The starting design is an antibody Fv directed at a C40 family peptidase from Actinomycetota.

Target sequence: MPTLTRKNPRSVDEAIAWARNQVNNPSKSWDNLCLSFVAHAYGWSGSGVNYAIDHYKNAPATARHDGDTTPPPGALVYWDTGKRAGHVALYLGNGMIASNDVNRQGKIDIVPMSDISKKWGAKYLGWQAPNFPAGG

Starting design: VH: EVQLVQSGAEVKKPGESLNISCKASGYSFTNSFIAWVRQLPGKGLEWMGIIYLGESDTRYSPSFQGQVTISADKSISTAYLQWRSLKASDSAVYYCARISAPRAEEILWGRGTLVTVSS VL: QSVLTQPPSVSGAPGQRVTISCAGSSSNMDDTHVVYWYQQLPGTAPKLLIYGDDERPSGVPDRFSGSKSGTSASLAITGLQAEDEADYYCQSNVLSLDGRGVFGTGTKVTVL

A model of the two together, with the target as the first chain:
Amino acid sequence: MPTLTRKNPRSVDEAIAWARNQVNNPSKSWDNLCLSFVAHAYGWSGSGVNYAIDHYKNAPATARHDGDTTPPPGALVYWDTGKRAGHVALYLGNGMIASNDVNRQGKIDIVPMSDISKKWGAKYLGWQAPNFPAGG
Amino acid sequence: EVQLVQSGAEVKKPGESLNISCKASGYSFTNSFIAWVRQLPGKGLEWMGIIYLGESDTRYSPSFQGQVTISADKSISTAYLQWRSLKASDSAVYYCARISAPRAEEILWGRGTLVTVSS
Amino acid sequence: QSVLTQPPSVSGAPGQRVTISCAGSSSNMDDTHVVYWYQQLPGTAPKLLIYGDDERPSGVPDRFSGSKSGTSASLAITGLQAEDEADYYCQSNVLSLDGRGVFGTGTKVTVL
């Protein structure tokens, strides 16, 4: 169960519903905006952090679930992609994520969580609660 | 059609510098990773390092950190592997491989560059 | 240094099944790592055979299959053919994102 240090504008269920709606009704292009996407899902206008991998690594070690492949629904899941920013997606449950730039550039698709590692060659880092201490 | 063209075979002496190249043709280079792999005579494959061309971010295997420089020139779609001072033990075939982000299933290998270092 | 251990050689008659193991540790081969397999025909560059532990790129026959369990991966070749005689390498983390990209020691497949 995620532990939040700051109340999100949307609940987990609301964030998931919003993210699912973005598949066919995107509010904007999400090209290279993975951290912004998950922040928006929870109702923030931005995360206050430039890079997804920094958002994970800057969290206290007690808040990170390094290597844990069984996140709860609503968790943020992270990869090292070899790029500066890394990648983050919203975990929906049942092995599925909502993510930008997976099947279609700039779009949101619902795919197996394993797709990022298997198809991109990215290393899974772990998960954390949807905590946005610098969110706006 | 995408191809990787590596520079030709090299015969060098110990202590000499060397710059070998890997040129991609047929598309934009900036959304790709280029990895370098060494294969010593009769031996297996050894990971040397990788560069992400979009940000020129480079990562090296610990065994090769400080031993070589990996770089790129995006204007001509070319990645480089460079030595400041070659050793006889650097005699090998050097491969480049392209990974098209985000599609790792599209890994493409160059044909290799044979480097011979002898006195 | 961290390595992925493969048998030096395996052999089989045409039509047989052979398997190639790839043994690692939690630092280079656990649930956070992804395994790739390459075929290297004599005198040629490696070619991607399996990505994402068990996926085949377009054009690779389905008689090649990959699997991974715990800290070990395996490549299976069924219906062994003469052209399968090659060296085979596993690799963890194709992008080598932490500088620890690791190839296996390599396996020569001989068709009898």

Residues are numbered sequentially along each chain; those marked VH or VL are the binder's, and all others are the target's. The VH loops cover the target's loop from Asp80 to Arg84, with VH Arg59 forming a salt bridge to Asp80, and CDR-H3 reaches Lys119 and Trp120. VL lies along Ser117 to Tyr124, placing acidic side chains beside Lys118.

All structures and outcomes here are computed predictions, with nothing measured in an assay. Each trial modifies the parent, meaning the best design so far.

## Trial 1: VH 101 and VL 33

VH alanine 101 to glutamine is paired with VL histidine 33 to glutamine. The alanine only grazes Lys83, and the histidine rests against Lys123. Upon these changes, the complex is predicted to form more readily, and this design becomes the parent.

VH Gln101 hydrogen-bonds to Lys83 and the backbones of Thr81 and Trp120, and also lies against Trp120. VL Gln33 keeps little contact with Lys123. A longer polar side chain bridging both target segments probably helps, though neither change is tested alone.

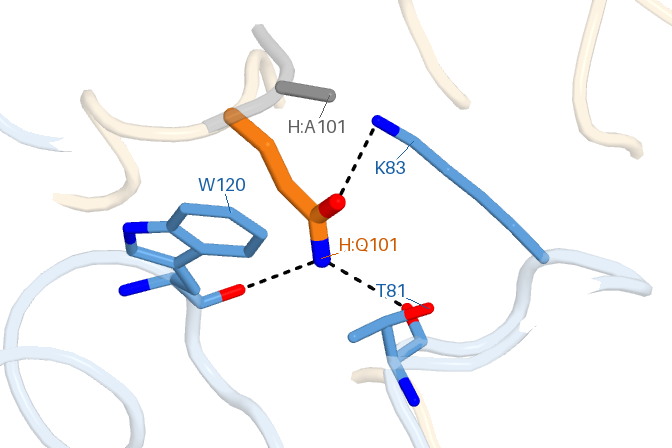
VH alanine 101 to glutamine, with the old side chain gray, the new one orange, and target Thr81, Lys83 and Trp120 blue. Dashes in these pictures mark polar contacts in a single prediction; a bond that most other predictions lack is treated as absent in the text.

## Trial 2: VH 104

The change is VH alanine 104 to tyrosine. The alanine shares a backbone hydrogen bond with Lys119 and sits against Trp120. Should tyrosine be adopted, the target is expected to be held more weakly, so the parent stays.

The tyrosine leans on Lys119, and both earlier contacts disappear. The ring may be awkward to accommodate among this parent's side chains.

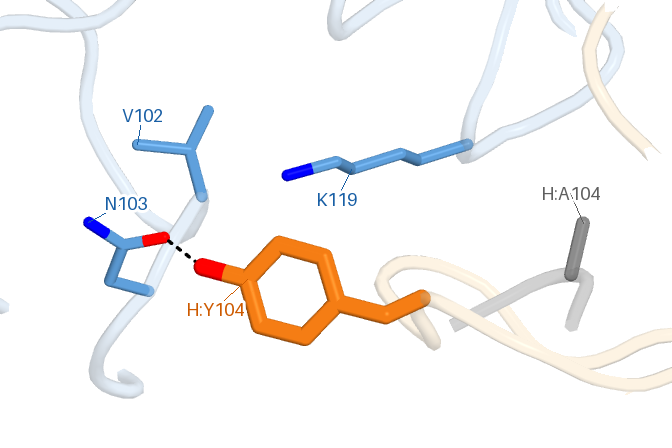
VH alanine 104 to tyrosine near target Val102, Asn103 and Lys119, with the old binder overlaid on the new pose.

## Trial 3: VH 52 and 55

VH tyrosine 52 to methionine comes with VH glutamate 55 to lysine. The tyrosine lies against Lys83, and the glutamate hydrogen-bonds to the Arg84 backbone. This variant's predicted affinity is lower than the parent's, and it is dropped.

Methionine still meets Lys83, but the new lysine finds no lasting partner. A positive charge plausibly suits the basic Lys83 and Arg84 poorly, although losing the aromatic ring could also matter.

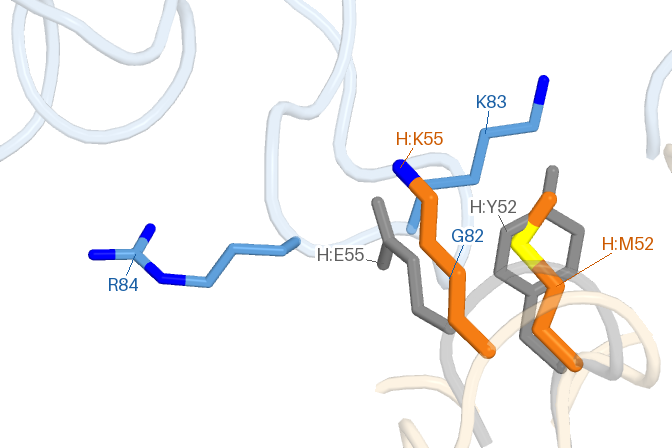
VH tyrosine 52 to methionine and VH glutamate 55 to lysine, near target Gly82, Lys83 and Arg84.

## Trial 4: VH 55 and VL 55

VH glutamate 55 to arginine is combined with VL glutamate 55 to asparagine. The former glutamate bonds to the Arg84 backbone, and the latter forms a salt bridge with Lys118. This form is predicted to grip the target less tightly and is set aside.

The arginine merely brushes Tyr51 and Arg84, the asparagine hardly reaches Lys118, and VH Arg103 loses its backbone bond to Lys119. Both changes remove acids facing basic target residues, a likely cost that cannot be apportioned between them.

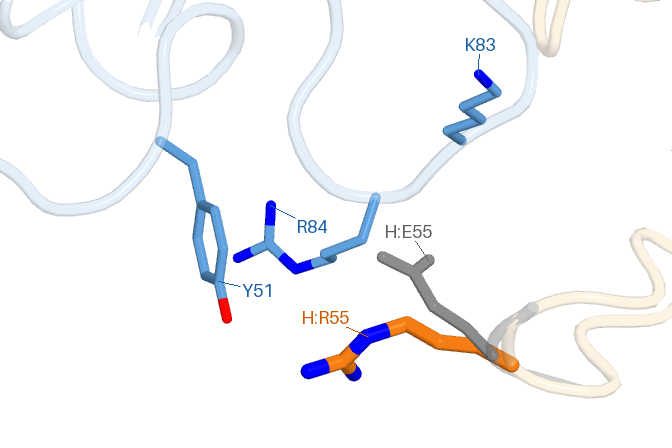
VH glutamate 55 to arginine, near target Tyr51, Lys83 and Arg84.

## Trial 5: VH 101 and 106

VH glutamine 101 to isoleucine accompanies VH glutamate 106 to aspartate. The glutamine bonds to Thr81, Lys83 and Trp120, while the glutamate has no stable target contact. Modelled binding shows a loss relative to the parent, which stands.

Isoleucine still touches Trp120, but its side chain cannot hydrogen-bond. The aspartate stays uninvolved, and VH Arg103 loses its bond to Lys119. Together with trial 1, this suggests that the glutamine's polar end matters.

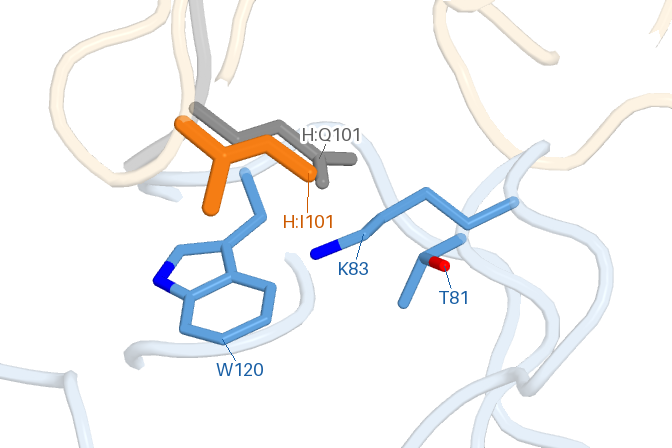
VH glutamine 101 to isoleucine, near target Thr81, Lys83 and Trp120.

## Trial 6: VH 103

The change is VH arginine 103 to lysine, at a residue whose backbone bonds to that of Lys119. Upon this swap, the complex is predicted to form about as readily, and the parent is retained.

Lysine makes the same bond. A main-chain contact is presumably indifferent to which long, basic side chain is attached.

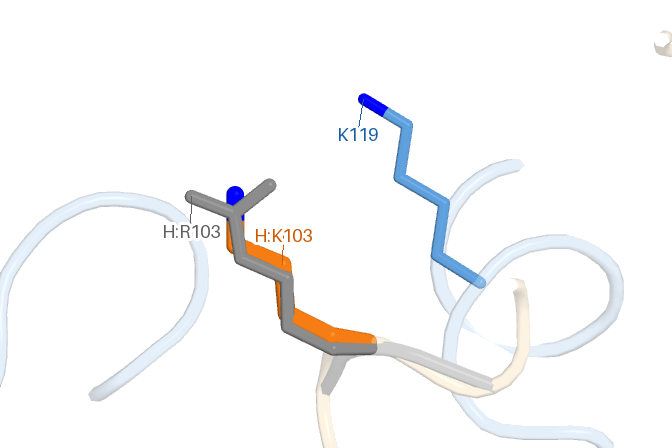
VH arginine 103 to lysine, beside target Lys119.

## Trial 7: VH 33 and 104

VH phenylalanine 33 to leucine joins VH alanine 104 to methionine. The phenylalanine covers Gly82 and Lys83; the alanine contacts Lys119 and Trp120. Should both be adopted, the target is expected to be held far more weakly, so neither is kept.

Methionine preserves the backbone bond and lies along Lys119, Trp120 and Gly121, but leucine loses steady contact. VH Gln101 comes away from Trp120, and VH Glu55 from Arg84. The flat ring may have been seating the loop, though methionine could share the blame.

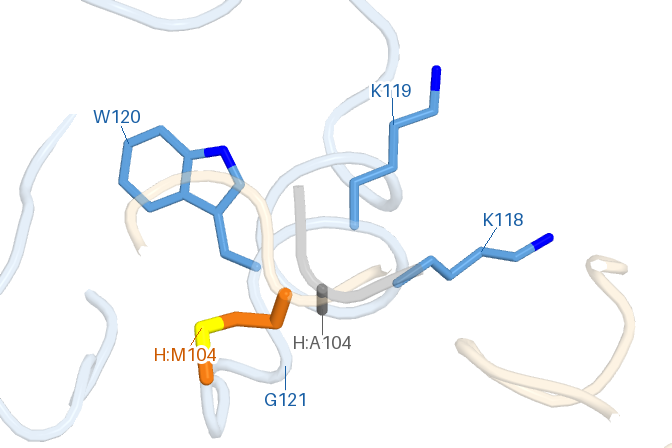
VH alanine 104 to methionine, near target Lys118, Lys119, Trp120 and Gly121.

## Trial 8: VH 104 and VL 30, 33 and 97

The changes are VH alanine 104 to isoleucine, VL aspartate 30 to glycine, VL glutamine 33 to histidine and VL leucine 97 to serine. The alanine meets Lys119 and Trp120, the aspartate makes no steady contact, the glutamine skims Lys123, and the leucine touches Asp80 and Gly82. Predicted affinity is similar to that of the parent, which remains.

Isoleucine holds Lys119 but not Trp120, serine hydrogen-bonds to Asp80, and neither glycine nor histidine engages the target. Small gains and losses may cancel.

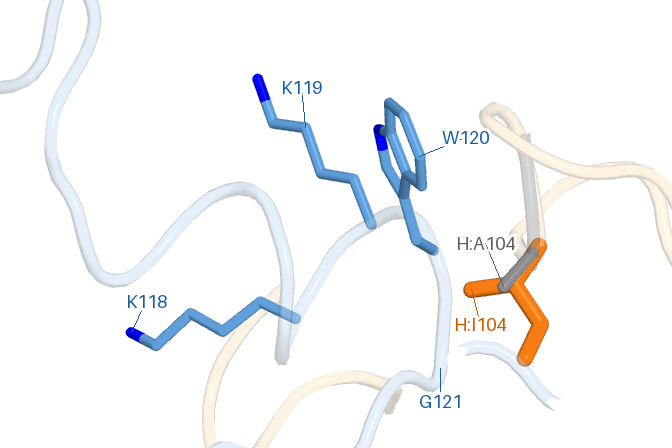
VH alanine 104 to isoleucine, near target Lys118, Lys119, Trp120 and Gly121.

## Trial 9: VL 95

The change is VL leucine 95 to asparagine, where the leucine rests against Gly121. The asparagine form is predicted to grip about as tightly and is not carried forward.

Asparagine bonds to the backbones of Gly82 and Trp120, while VL Tyr36 loses its bond to Lys118 and VL Leu97 leaves Gly82. The new hydrogen bonds seem only to offset what is lost.

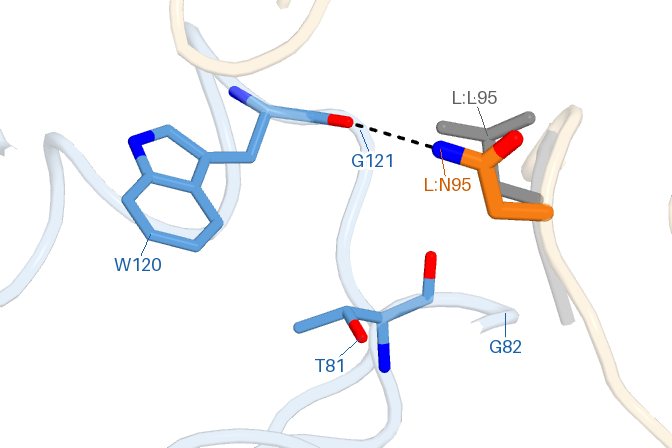
VL leucine 95 to asparagine, near target Thr81, Gly82, Trp120 and Gly121.

## Trial 10: VH 33 and VL 95

VH phenylalanine 33 to glutamine is tried with VL leucine 95 to serine. The phenylalanine lies over Gly82 and Lys83, and the leucine over Gly121. Computed binding shows a large loss, leaving the parent in place.

Serine bonds to Asp80 and touches Lys123, but the new glutamine has no stable contact. Bonds from VH Gln101 to Lys83, VH Arg103 to Lys119 and VL Tyr36 to Lys118 vanish. Removing the ring is the suspected cause, since trial 7 shares that feature.

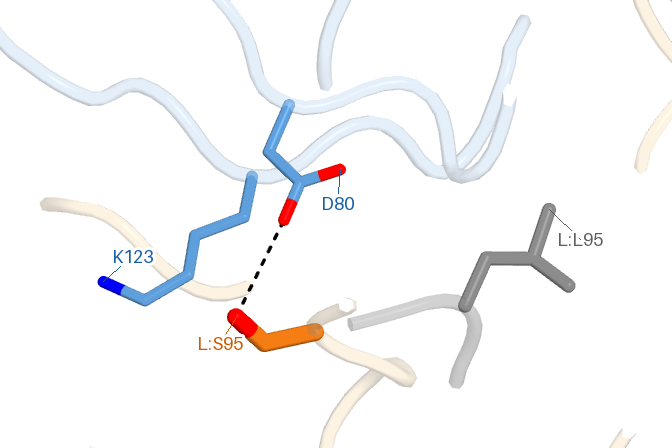
VL leucine 95 to serine near target Asp80 and Lys123, with the old binder overlaid on the new pose.

## Trial 11: VL 95

The change is VL leucine 95 to valine, again replacing the side chain at Gly121. Upon this change, the complex is predicted to form more readily, making this design the parent.

Valine settles against Thr81. VH Pro102 now reaches Val102 and VL Tyr36 meets Gly121, although VH Arg103 loses its Lys119 bond and VL Leu97 leaves Gly82. A compact nonpolar side chain may let neighboring loops fit more closely.

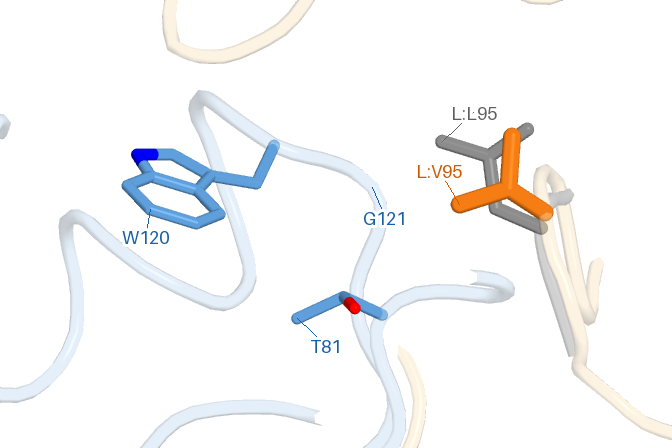
VL leucine 95 to valine, near target Thr81, Trp120 and Gly121.

## Trial 12: VH 104

VH alanine 104 to tyrosine is tried on the new parent, whose alanine still contacts Lys119 and Trp120. Should it be adopted, the target is expected to be held more weakly, so alanine stays.

This time tyrosine keeps the backbone bond and touches both residues. VH Pro102 loses Val102, while VL Leu97 regains Gly82. These contacts do not clearly explain the decline.

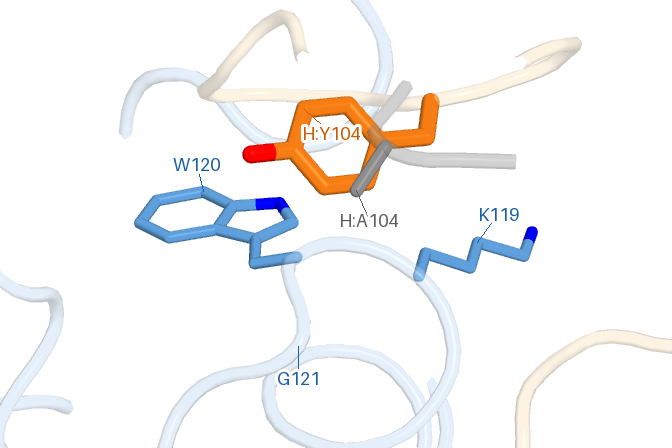
VH alanine 104 to tyrosine, near target Lys119, Trp120 and Gly121.

## Trial 13: VL 52

The change is VL glycine 52 to arginine, at a position that only just reaches Lys118. The variant's predicted affinity is far lower, and it is discarded.

Arginine lies against Lys118 and Lys119 and bonds to their backbones. However, VH Gln101 loses its bonds to Thr81 and Lys83 and its packing against Trp120, and VH Arg103 sits close to the like-charged Lys119. Added bulk and positive charge beside these lysines probably disturb the central contacts.

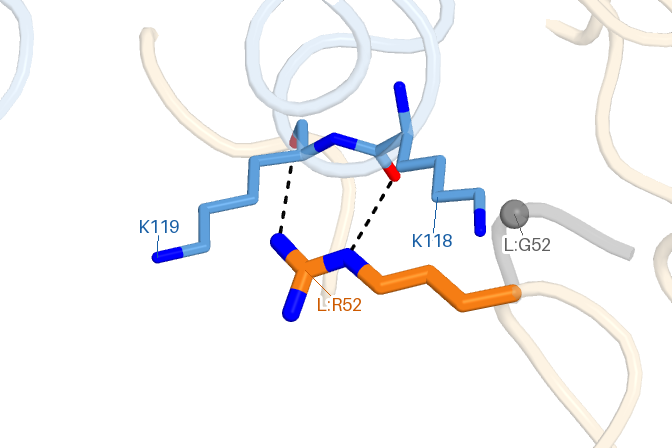
VL glycine 52 to arginine, beside target Lys118 and Lys119.

## Trial 14: VH 33 and VL 94

VH phenylalanine 33 to leucine is paired with VL valine 94 to leucine. The phenylalanine spans Gly82 and Lys83, and the valine grazes Gly121. This form is predicted to grip far less tightly, and the parent stands.

VL Leu94 makes fuller contact with Gly121, but VH Leu33 reaches only Gly82. Every design lacking the phenylalanine fares much worse, which suggests that its broad face is needed, though it is never replaced alone.

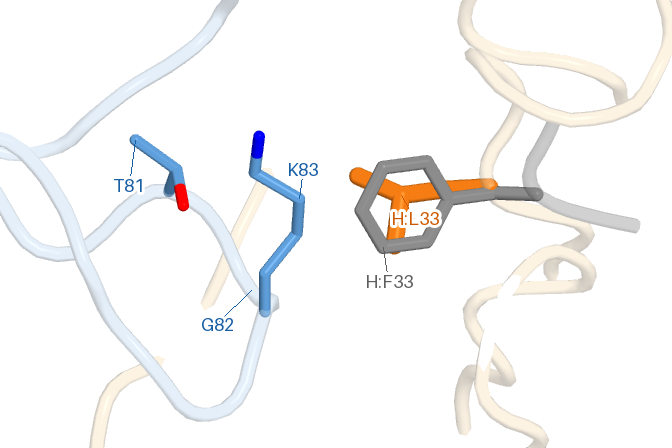
VH phenylalanine 33 to leucine, near target Thr81, Gly82 and Lys83.

## Trial 15: VH 99 and 104, VL 34 and 97

The changes are VH isoleucine 99 to phenylalanine, VH alanine 104 to tyrosine, VL valine 34 to serine and VL leucine 97 to valine. The isoleucine has no lasting contact, the alanine meets Lys119 and Trp120, the valine touches Ser117 and Lys118, and the leucine's backbone bonds to Asp80. Modelled binding shows a gain, and this design becomes the parent.

Phenylalanine brushes Trp120, tyrosine keeps only the Lys119 backbone bond, serine hydrogen-bonds to Ser117, and VL Val97 nestles against Asp80 and Lys123. Backbone hydrogen bonds also appear from VH Asp57 to Arg84, VH Arg103 to Lys119 and VL Tyr36 to Ser117. Since tyrosine alone is unfavorable, its companions probably accommodate or outweigh it, but none can be singled out.

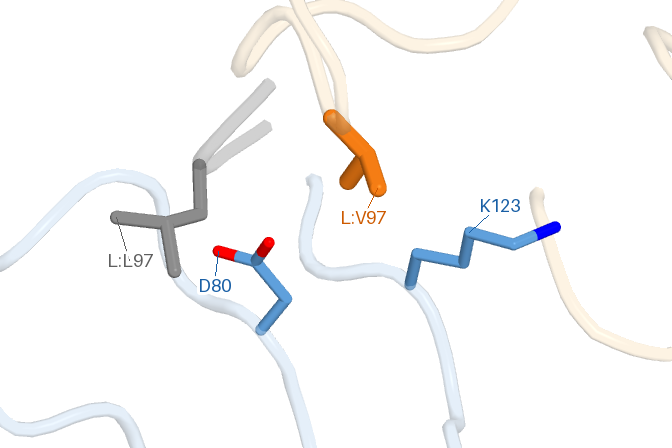
VL leucine 97 to valine near target Asp80 and Lys123, with the old binder overlaid on the new pose.

## Trial 16: VH 104

The change is VH tyrosine 104 to arginine, at the backbone link to Lys119. Upon this change, the complex is predicted to form less readily, so tyrosine stays.

Arginine keeps the link and touches Trp120, and VL Tyr36 gains Gly121. However, VH Gln101 loses its bond to Lys83, and VH Arg103 its bond to Lys119. Positive charge near the target's lysines may unsettle CDR-H3.

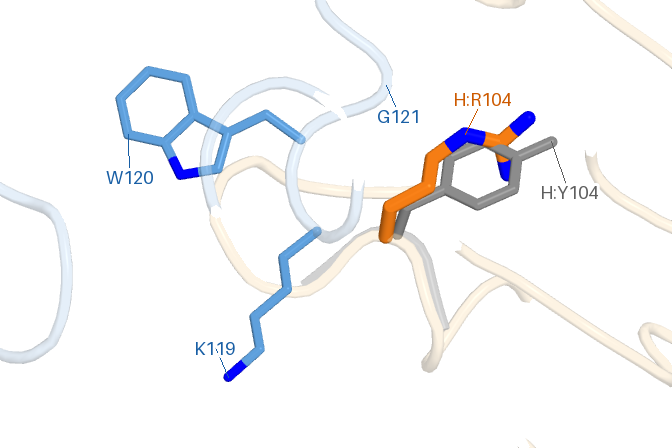
VH tyrosine 104 to arginine, near target Lys119, Trp120 and Gly121.

## What the target wants

The best design comes from trial 15 and combines its changes with those of trials 1 and 11. It has a confidently modelled interface and is predicted to bind far better than the start.

Final design: VH: EVQLVQSGAEVKKPGESLNISCKASGYSFTNSFIAWVRQLPGKGLEWMGIIYLGESDTRYSPSFQGQVTISADKSISTAYLQWRSLKASDSAVYYCARFSQPRYEEILWGRGTLVTVSS VL: QSVLTQPPSVSGAPGQRVTISCAGSSSNMDDTQSVYWYQQLPGTAPKLLIYGDDERPSGVPDRFSGSKSGTSASLAITGLQAEDEADYYCQSNVVSVDGRGVFGTGTKVTVL

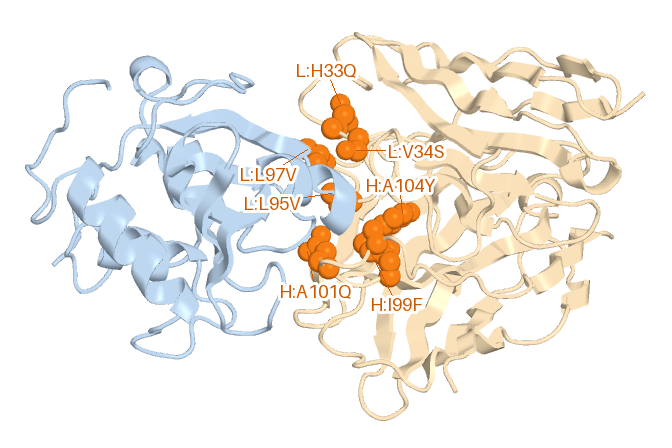
The whole final complex, with the target pale blue, the binder pale orange, and side chains that differ from the start as orange spheres.

The predictions favor a binder that joins the Asp80 to Arg84 loop to the Ser117 to Tyr124 stretch. At the center, they favor an aromatic ring at VH 33 over Gly82 and Lys83, glutamine at VH 101 bonding to both segments, and compact, nonpolar valine at VL 95. VH 103 and 104 hold Lys119 through their backbones. Lysine serves as well as arginine at VH 103, while bulk at VH 104 depends on its surroundings.

Around this center, the best model has VH Tyr52 against Lys83, VH Pro102 against Val102 and Trp120, and polar VL Thr32, Ser34 and Tyr36 bonding along the second stretch. Charges are complementary: VH Arg59 meets Asp80, VH Asp57 bonds to the Arg84 backbone, and VL Asp54 and Glu55 pair with Lys118.

The predictions argue against losing the VH 33 ring, removing acids that face basic residues, or adding positive charge at VH 55, VH 104 or VL 52. They also disfavor new contacts that come at the expense of those made by VH Gln101.